Designing a nanobody against a bacterial DUF2508 protein

A tyrosine lay at the heart of this site on a bacterial DUF2508 family protein, its ring meeting two of the starting nanobody's binding loops. Around it ran a largely helical surface of greasy side chains, interspersed with polar and charged ones.

Target sequence: MFGKKKNPATYDEKYLLQELMMTKKAMYTAYSNLDNVTDPDLIDCYIYQLNSEQKRYNYLLAKAKESQLSASEF

Starting nanobody: QVQLVESGGGLVQAGGSLRLSCAASGYTSSIRWWGWFRQAPGKEREGVAAMNVKGDKTLYADSVKGRFTISRDKGKNTVYLQMDSLKPEDTATYYCAAIILDSSGIVILQWGQGTQVTVSS

Structure prediction before any mutation:
């Protein structure tokens, strides 16, 4: 099975997984802070944080899937 | 996977009223927060109103407090924004948002496509 070429970013794949985990934790932290908020201006802050982290999460997830697809064999 | 669809936007005279609706479909039992946001041309999207799923916590932007009311139907996955005493500065695209926490602990912020509200002087 010598036609199989892994994405040269195996090191990048490890970083992608670590970044996904950190982004997921950041989103949960923003959500948890929302439950304790009383100031509407802080709601905007936490929603902007959630939106930003979700965009980053989706970007990293797409990169991880792209890496898996390019490395996939039957 | 949750989809949000807003409705009820339109053209209204200053001092008038509108009620926006946001219907959710999909895995709606995972919704923990509802929100309404708005964006006028050339401006940042801003929070207008929010409520938790239990309904015991509601928050409003100072600019709409006393004029707008967020509410939801118990047993239905629909949230409303009652907008009274409308002003031309309320003209914007209004977006529904939901914060979803699934059983795996993943937090998702879901947006609707928006509905236009235009308040004429």
């Amino acid at each position: 099975m010598f036609g199989k070429k892994k994405n040269p970013a195996t090191y990048d794949e490890k970083y992608l997984l670590q970044e996904l985990m950190m982004t997921k934790k950041a989103m949960y932290t923003a959500y948890s802070n929302l439950d304790n908020v009383t100031d509407p201006d802080l709601i905007d802050c936490y929603i902007y944080q959630l939106n930003s982290e979700q965009k980053r999460y989706n970007y990293l997830l797409a990169k991880a899937k792209e890496s898996q697809l390019s490395a996939s064999e039957f | 996977q949750v989809q949000l669809v807003e409705s009820g936007g339109g053209l209204v005279q200053a001092g008038g009223s509108l009620r926006l609706s946001c219907a959710a479909s999909g895995y709606t039992s995972s919704i923990r927060w509802w929100g309404w946001f708005r964006q006028a041309p050339g401006k940042e999207r801003e929070g207008v109103a929010a409520m938790n799923v239990k309904g015991d916590k509601t928050l409003y932007a100072d600019s709409v407090k006393g004029r707008f009311t967020i509410s939801r139907d118990k047993g239905k996955n629909t949230v409303y924004l009652q907008m009274d005493s409308l002003k031309p500065e309320d003209t914007a695209t209004y977006y529904c948002a939901a914060i979803i926490l699934d059983s795996s602990g993943i937090v998702i912020l879901q947006w609707g496509q928006g509905t236009q509200v235009t308040v004429s002087s």

Numbering is sequential along each chain, rather than by an antibody scheme. All structures and binding outcomes here came from computation, and none was measured.

That tyrosine, the target's Y31, sat between the binder's CDR1 and CDR3. CDR3 also covered the target's stretch from K24 to Y28 and its I47 and L50, while CDR2 reached from D35 to I43. Framework residues met the target's D44, I47, Y48 and N51. Each mutant was compared with the working design, the best one up to that point.

1. The first mutant was L59P/G105A. In CDR2, L59 had rested on the target's I43, while G105 in CDR3 grazed its K24 and Y28. The pair was predicted to be harmless but no help, and was not kept. Proline reached the target's P40 as well as I43, but the binder's W33 and I106 lost some packing, so the changes may have cancelled.

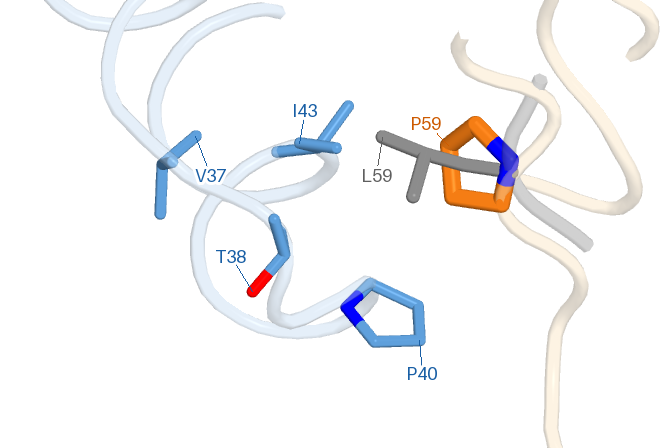
L59P near the target's P40 and I43, with the old side chain gray, the new one orange and target residues blue. Throughout, dashed lines are the polar contacts of just the one model drawn; the text follows the consensus of the predictions, so the two can differ.

2. L101V/I106L altered CDR3, where L101 had lain against the target's Y28 and Y31, and I106 against its K24. This mutant was superior by the score and became the working design. The shorter V101 kept only Y31, while L106 touched both K24 and the target's Y57. Leucine branches farther from the backbone than isoleucine, which may have extended its reach, though neither replacement was tested alone.

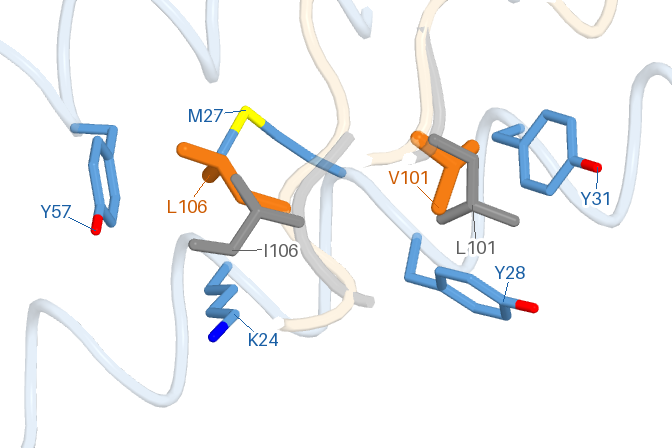
I106L and L101V beside the target's K24, Y28, Y31 and Y57.

3. In W33F/K54R, the CDR1 tryptophan had packed against the target's Y31 and L34 and hydrogen-bonded to its D35; K54 in CDR2 had no stable partner. The result was a large predicted gain, and both replacements were carried forward. F33 kept only L34, and R54 made no lasting contact, but the binder's F37 now met the target's I43, and its L59 met V37 and T38. Perhaps the smaller ring let the surfaces settle closer.

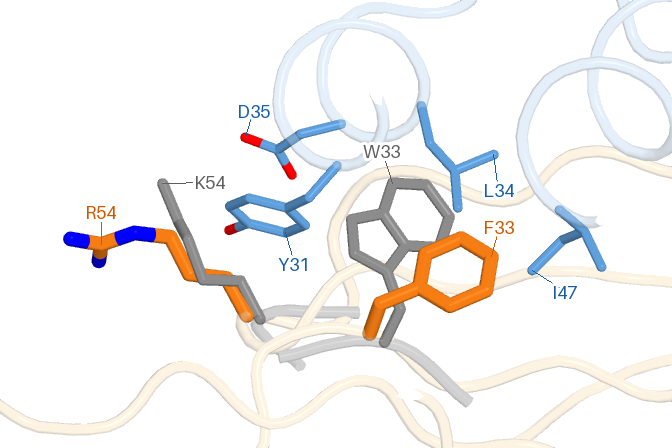
W33F and K54R with the target's Y31, L34, D35 and I47.

4. K57T/S104Q replaced two hydrogen-bonding residues: K57 in CDR2 had bonded to the target's backbone at D35 and V37, and S104 in CDR3 to its K24. Predicted binding hardly moved, and the working design stayed. T57 lost the lysine's bonds, and Q104 kept only the backbone bond to K24, suggesting that the lost bonds contributed little.

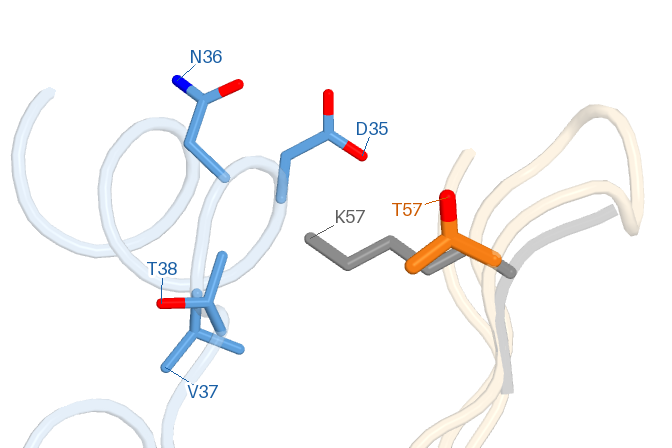
K57T beside the target's stretch from D35 to T38.

5. R32F/F33R swapped neighbours in CDR1, which had leaned on the target's Y31 and L34, respectively. The swap was predicted to weaken binding severely and was dropped. No reliable complex emerged, so new contacts could not be read. Placing a charged arginine against the greasy L34 was one plausible cost, and losing R32 another.

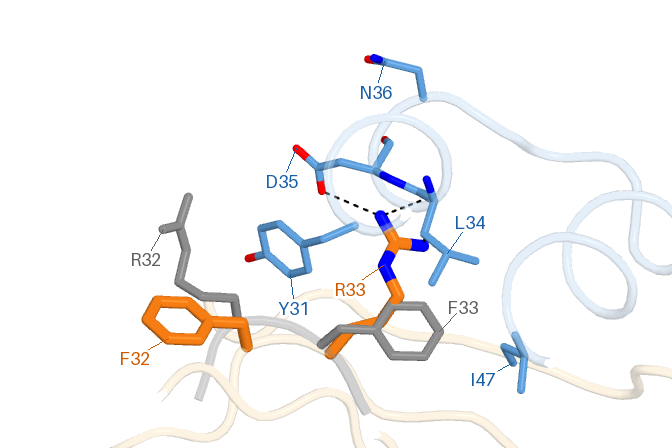
F33R and R32F, shown with the target's Y31, L34 and D35.

6. R32F/V101W put aromatic rings at two positions that had both touched the target's Y31. The mutant was far inferior by the score and was discarded. F32 still met Y31, but W101 lay on the target's Y28 instead, and S104 lost a hydrogen bond to the target's K24. Two bulky rings may have been too much for the space around Y31.

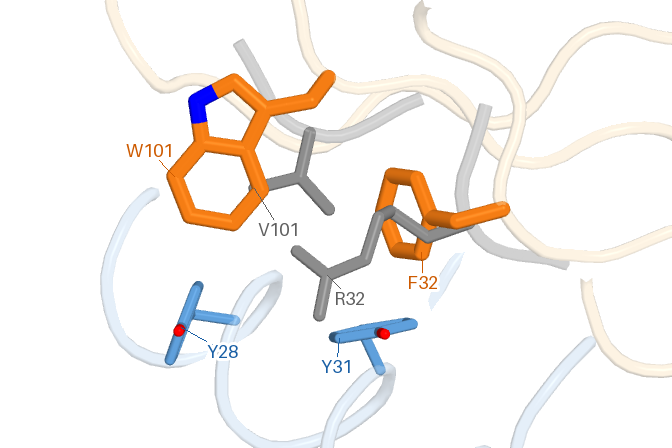
V101W and R32F around the target's Y28 and Y31.

7. Next came F33W/N52K/G55D/L106I. F33 had touched the target's L34, and L106 its K24 and Y57; in CDR2, N52 had brushed its D35 and G55 had no regular contact. Neither gain nor loss was predicted, so nothing was adopted. W33 spread to the target's I43 and I47, K52 bonded to its V37 backbone, and R54 formed a salt bridge with its D35. Those additions may have been offset as I106 left Y57 and the binder's K57 and S104 lost hydrogen bonds.

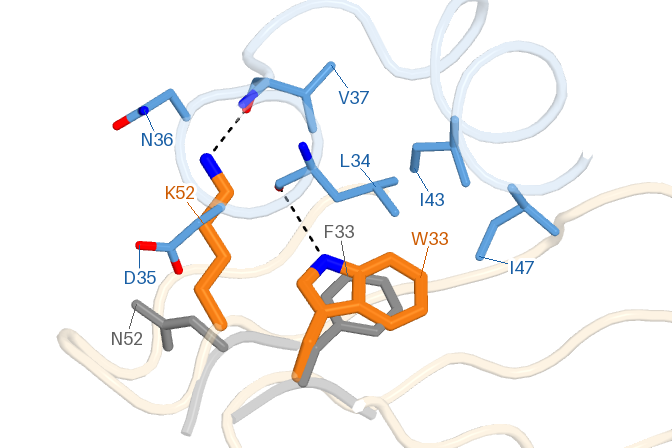
F33W and N52K among the target's L34, D35, V37, I43 and I47.

8. F33H/L109F changed the partner of the target's L34 along with a CDR3 leucine that had packed on its I47 and N51 and made a backbone bond to its Q54. The pair was expected to hurt badly and was set aside. The model could not place the binder with confidence. Histidine may have been too polar for L34, or phenylalanine too large against the helix.

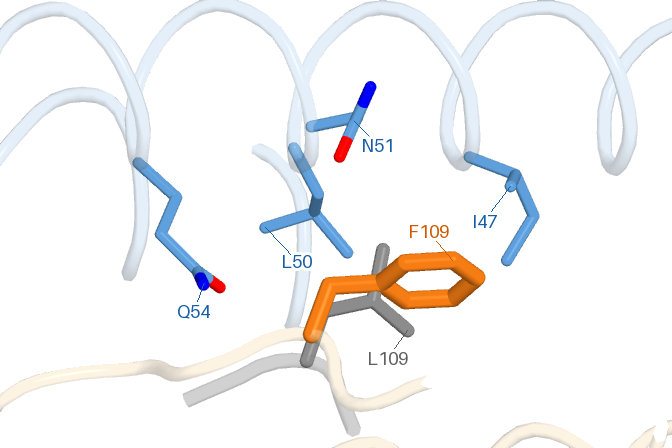
L109F with the target's I47, L50, N51 and Q54.

9. R32E/F33Y/L59W/L106E ranged across the interface. R32 had met the target's Y31, F33 its L34, L59 its V37, T38 and I43, and L106 its K24 and Y57. A large predicted loss ruled the mutant out. Although Y33 bonded to the target's D35 and E106 formed a salt bridge with K24, the packing on V37, T38 and Y57 vanished, as did S104's bonds to K24. The new polar contacts apparently could not compensate, but no single replacement could be blamed.

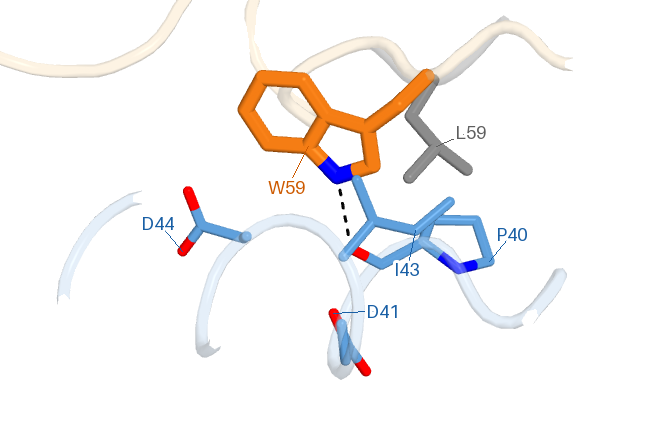
L59W near the target's P40, D41, I43 and D44, with the old binder laid onto the new pose.

10. Of the residues changed in S30L/G55N/I99V/I100L, only I99 in CDR3 had steadily touched the target, at Y31 and L50. The set was predicted to strengthen binding and became the working design. V99 kept only L50, and the other new residues made no stable contact. In CDR2, however, N52 and R54 gained hydrogen bonds to the target's D35, while K57 lost its own. The benefit may therefore have been indirect, through repositioned loops.

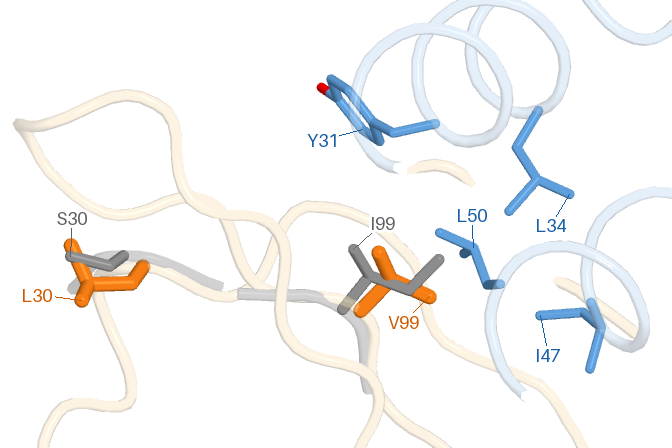
I99V and S30L with the target's Y31, L34, I47 and L50.

11. W34Y/I108S involved a CDR1 tryptophan with no regular target contact and a CDR3 isoleucine that had skimmed the target's Q54. The mutant was level by the score and was not retained. Y34 likewise found no partner, S108 only grazed the target's M27 and Q54, and R54 lost its bond to the target's D35 backbone. Both positions seemed peripheral to the interface.

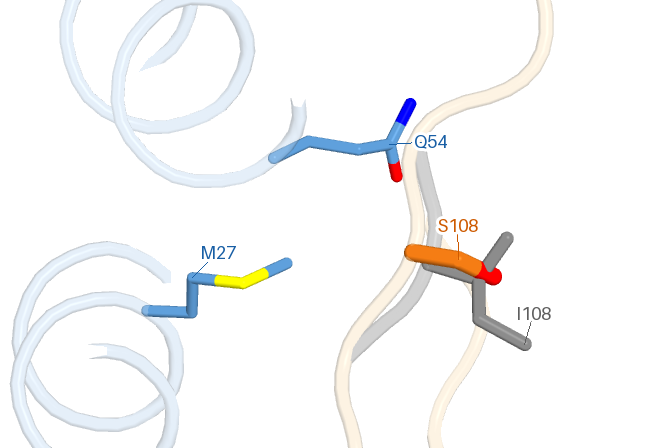
I108S near the target's M27 and Q54.

12. W34Y/N52I repeated the CDR1 replacement and removed the asparagine that had bonded to both the side chain and backbone of the target's D35. The pair was predicted to be harmless, without earning a place. I52 simply packed against D35, while K57 regained a bond to the target's V37 backbone, which may have made up the difference.

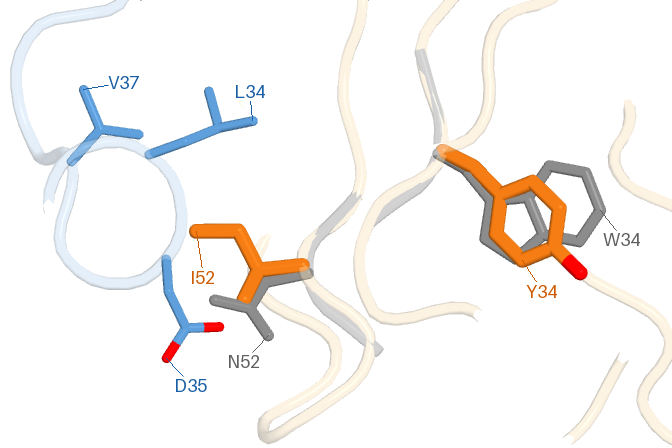
N52I and W34Y with the target's L34, D35 and V37.

13. In R32Y/G105F, rings replaced the arginine on the target's Y31 and the glycine near its K24 and Y28. This was predicted to be very harmful, and the working design stood. No trustworthy pose was available to explain why. Every mutant lacking R32 had fared badly, hinting that it mattered, although each carried other replacements too.

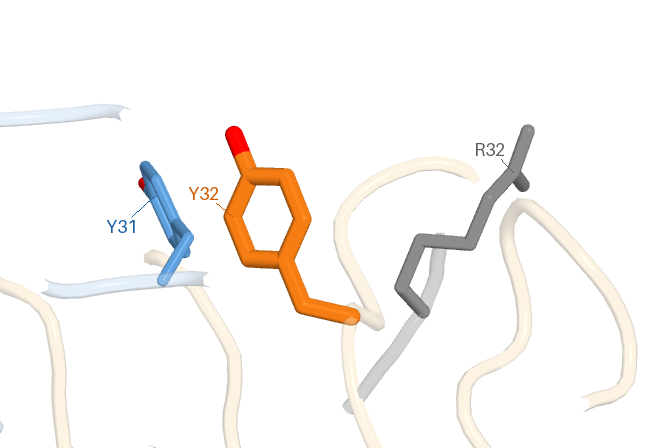
R32Y beside the target's Y31.

14. F33L/V99S shrank the residues that had covered the target's L34 and L50. It was predicted to weaken binding sharply and was rejected. The binder's placement was uncertain, but trading a ring for leucine and a greasy valine for polar serine plausibly left the target's hydrophobic patch poorly covered.

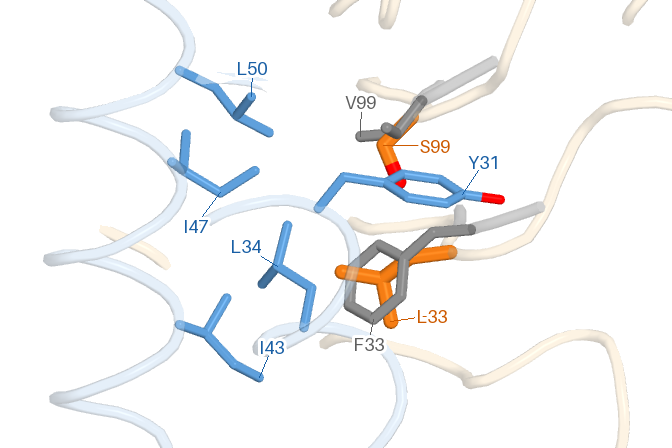
V99S and F33L with the target's Y31, L34, I43, I47 and L50.

15. R54D/V99M changed the arginine that by now held the target's D35 through a salt bridge and a hydrogen bond, plus the valine on its L50. The predicted loss was large, and neither replacement was kept. No dependable pose resulted. Aspartate could have repelled D35, and the longer methionine could have crowded L50.

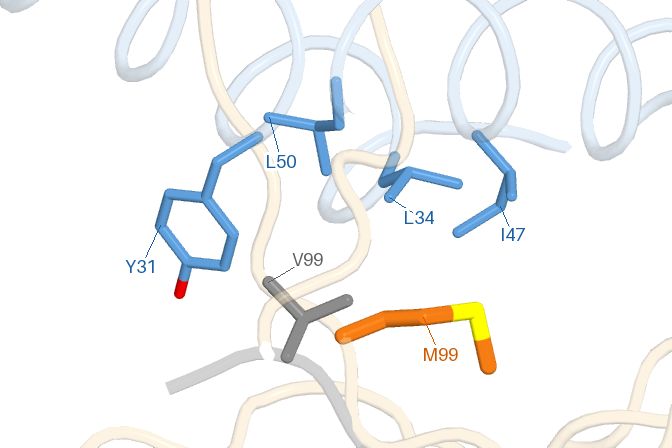
V99M near the target's Y31, L34, I47 and L50, with the mutant laid onto the earlier design's pose.

16. G105W/L106Q altered adjacent CDR3 residues: G105 had scarcely reached the target's K24 and Y28, while L106 had rested on its K24 and Y57. The pair was expected neither to help nor to hurt, and was passed over. W105 packed on Y28, and Q106 kept both partners and hydrogen-bonded to Y57, though S104 and V107 each gave up some contact. Position 105 apparently had room for a ring, which pointed suspicion toward R32Y in mutant 13.

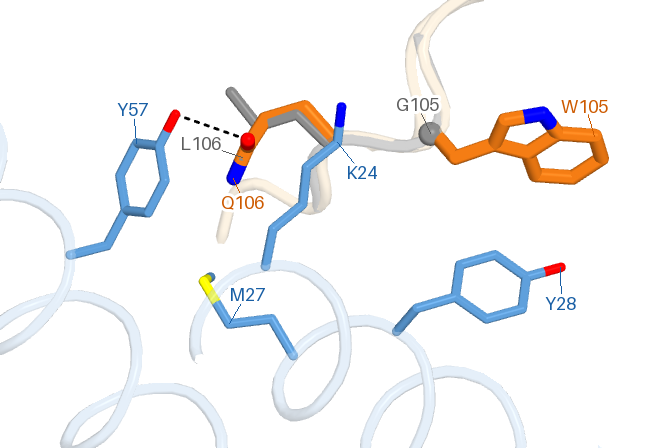
L106Q and G105W with the target's K24, M27, Y28 and Y57.

17. F33S/A50N/G105W/L106W revisited those CDR3 positions, also replacing F33, on the target's L34, and A50 in CDR2, which had grazed its I43. The mutant was much inferior by the score and went no further. S33 had no stable contact, and the binder's N50 only brushed the target's V37 and T38. The tryptophans landed on the target's N51, Q54 and K55, away from the old partners, suggesting that the binder or its loop had shifted.

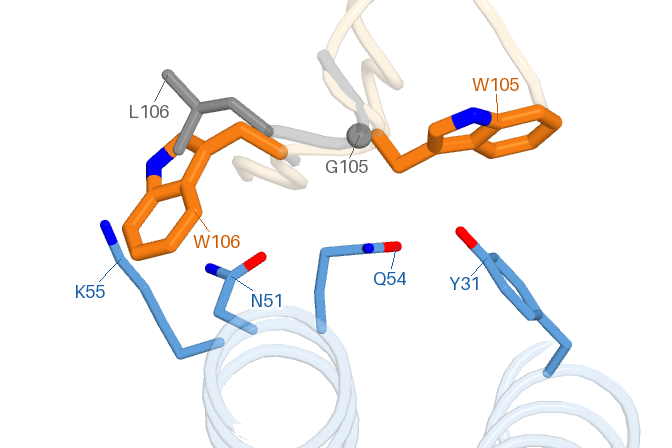
L106W and G105W with the target's Y31, N51, Q54 and K55, the old binder laid onto the new pose.

18. F33Y/N52D added a hydroxyl to the ring on the target's L34 and made an acid of the asparagine bonded to its D35. The pair was predicted to be harmful and was left out. Y33 gained the target's Y31 and bonded to D35, but D52 put a negative charge next to D35, and R54 lost its bond to that residue's backbone. Repulsion seemed the likelier cause, since uncharged isoleucine had been tolerated at 52.

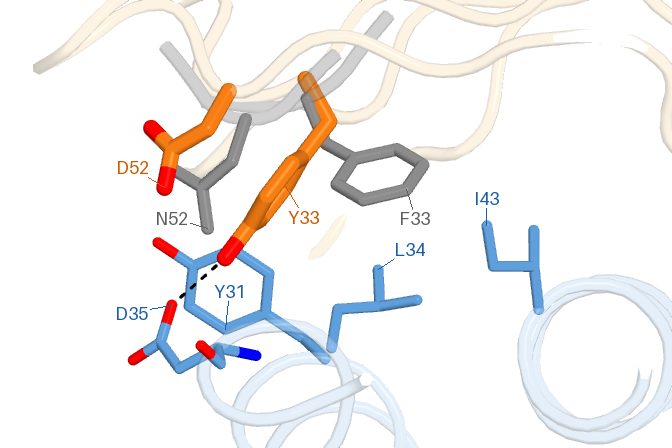
F33Y and N52D with the target's Y31, L34, D35 and I43.

The best design overall was mutant 10, carrying S30L/W33F/K54R/G55N/I99V/I100L/L101V/I106L. It was far superior to the start by the score, and its interface was predicted with confidence.

Final nanobody: QVQLVESGGGLVQAGGSLRLSCAASGYTSLIRFWGWFRQAPGKEREGVAAMNVRNDKTLYADSVKGRFTISRDKGKNTVYLQMDSLKPEDTATYYCAAVLVDSSGLVILQWGQGTQVTVSS

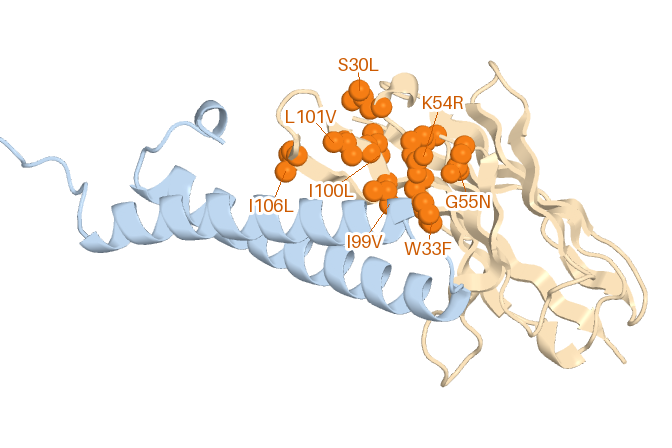
The whole final complex, with the target pale blue, the binder pale orange and side chains that differ from the start as orange spheres.

The predictions favored close hydrophobic cover of the target's helices: phenylalanine at binder position 33 on L34, valines at 99 and 101 on L50 and Y31, and leucine at 106 on K24 and Y57. They also favored keeping R32 on the target's Y31, L59 over its V37 to I43 region, and L109 on its I47, L50 and N51. The binder's V107 and framework residues F37, R45, G47 and W111 completed the interface but were never varied. Near the target's D35, the preference was for hydrogen-bond donors and positive charge, supplied by N52 and R54, although N52 could be replaced.

The predictions disfavored mutants with acids at 52 or 54, any substitute for R32, small, polar or charged residues at 33, serine or methionine at 99, or large rings at 101, 106 or 109. Because replacements always came in groups, these are patterns rather than isolated effects. Positions 34, 57, 104, 105 and 108 were more forgiving, and extra hydrogen bonds did not by themselves ensure a predicted gain.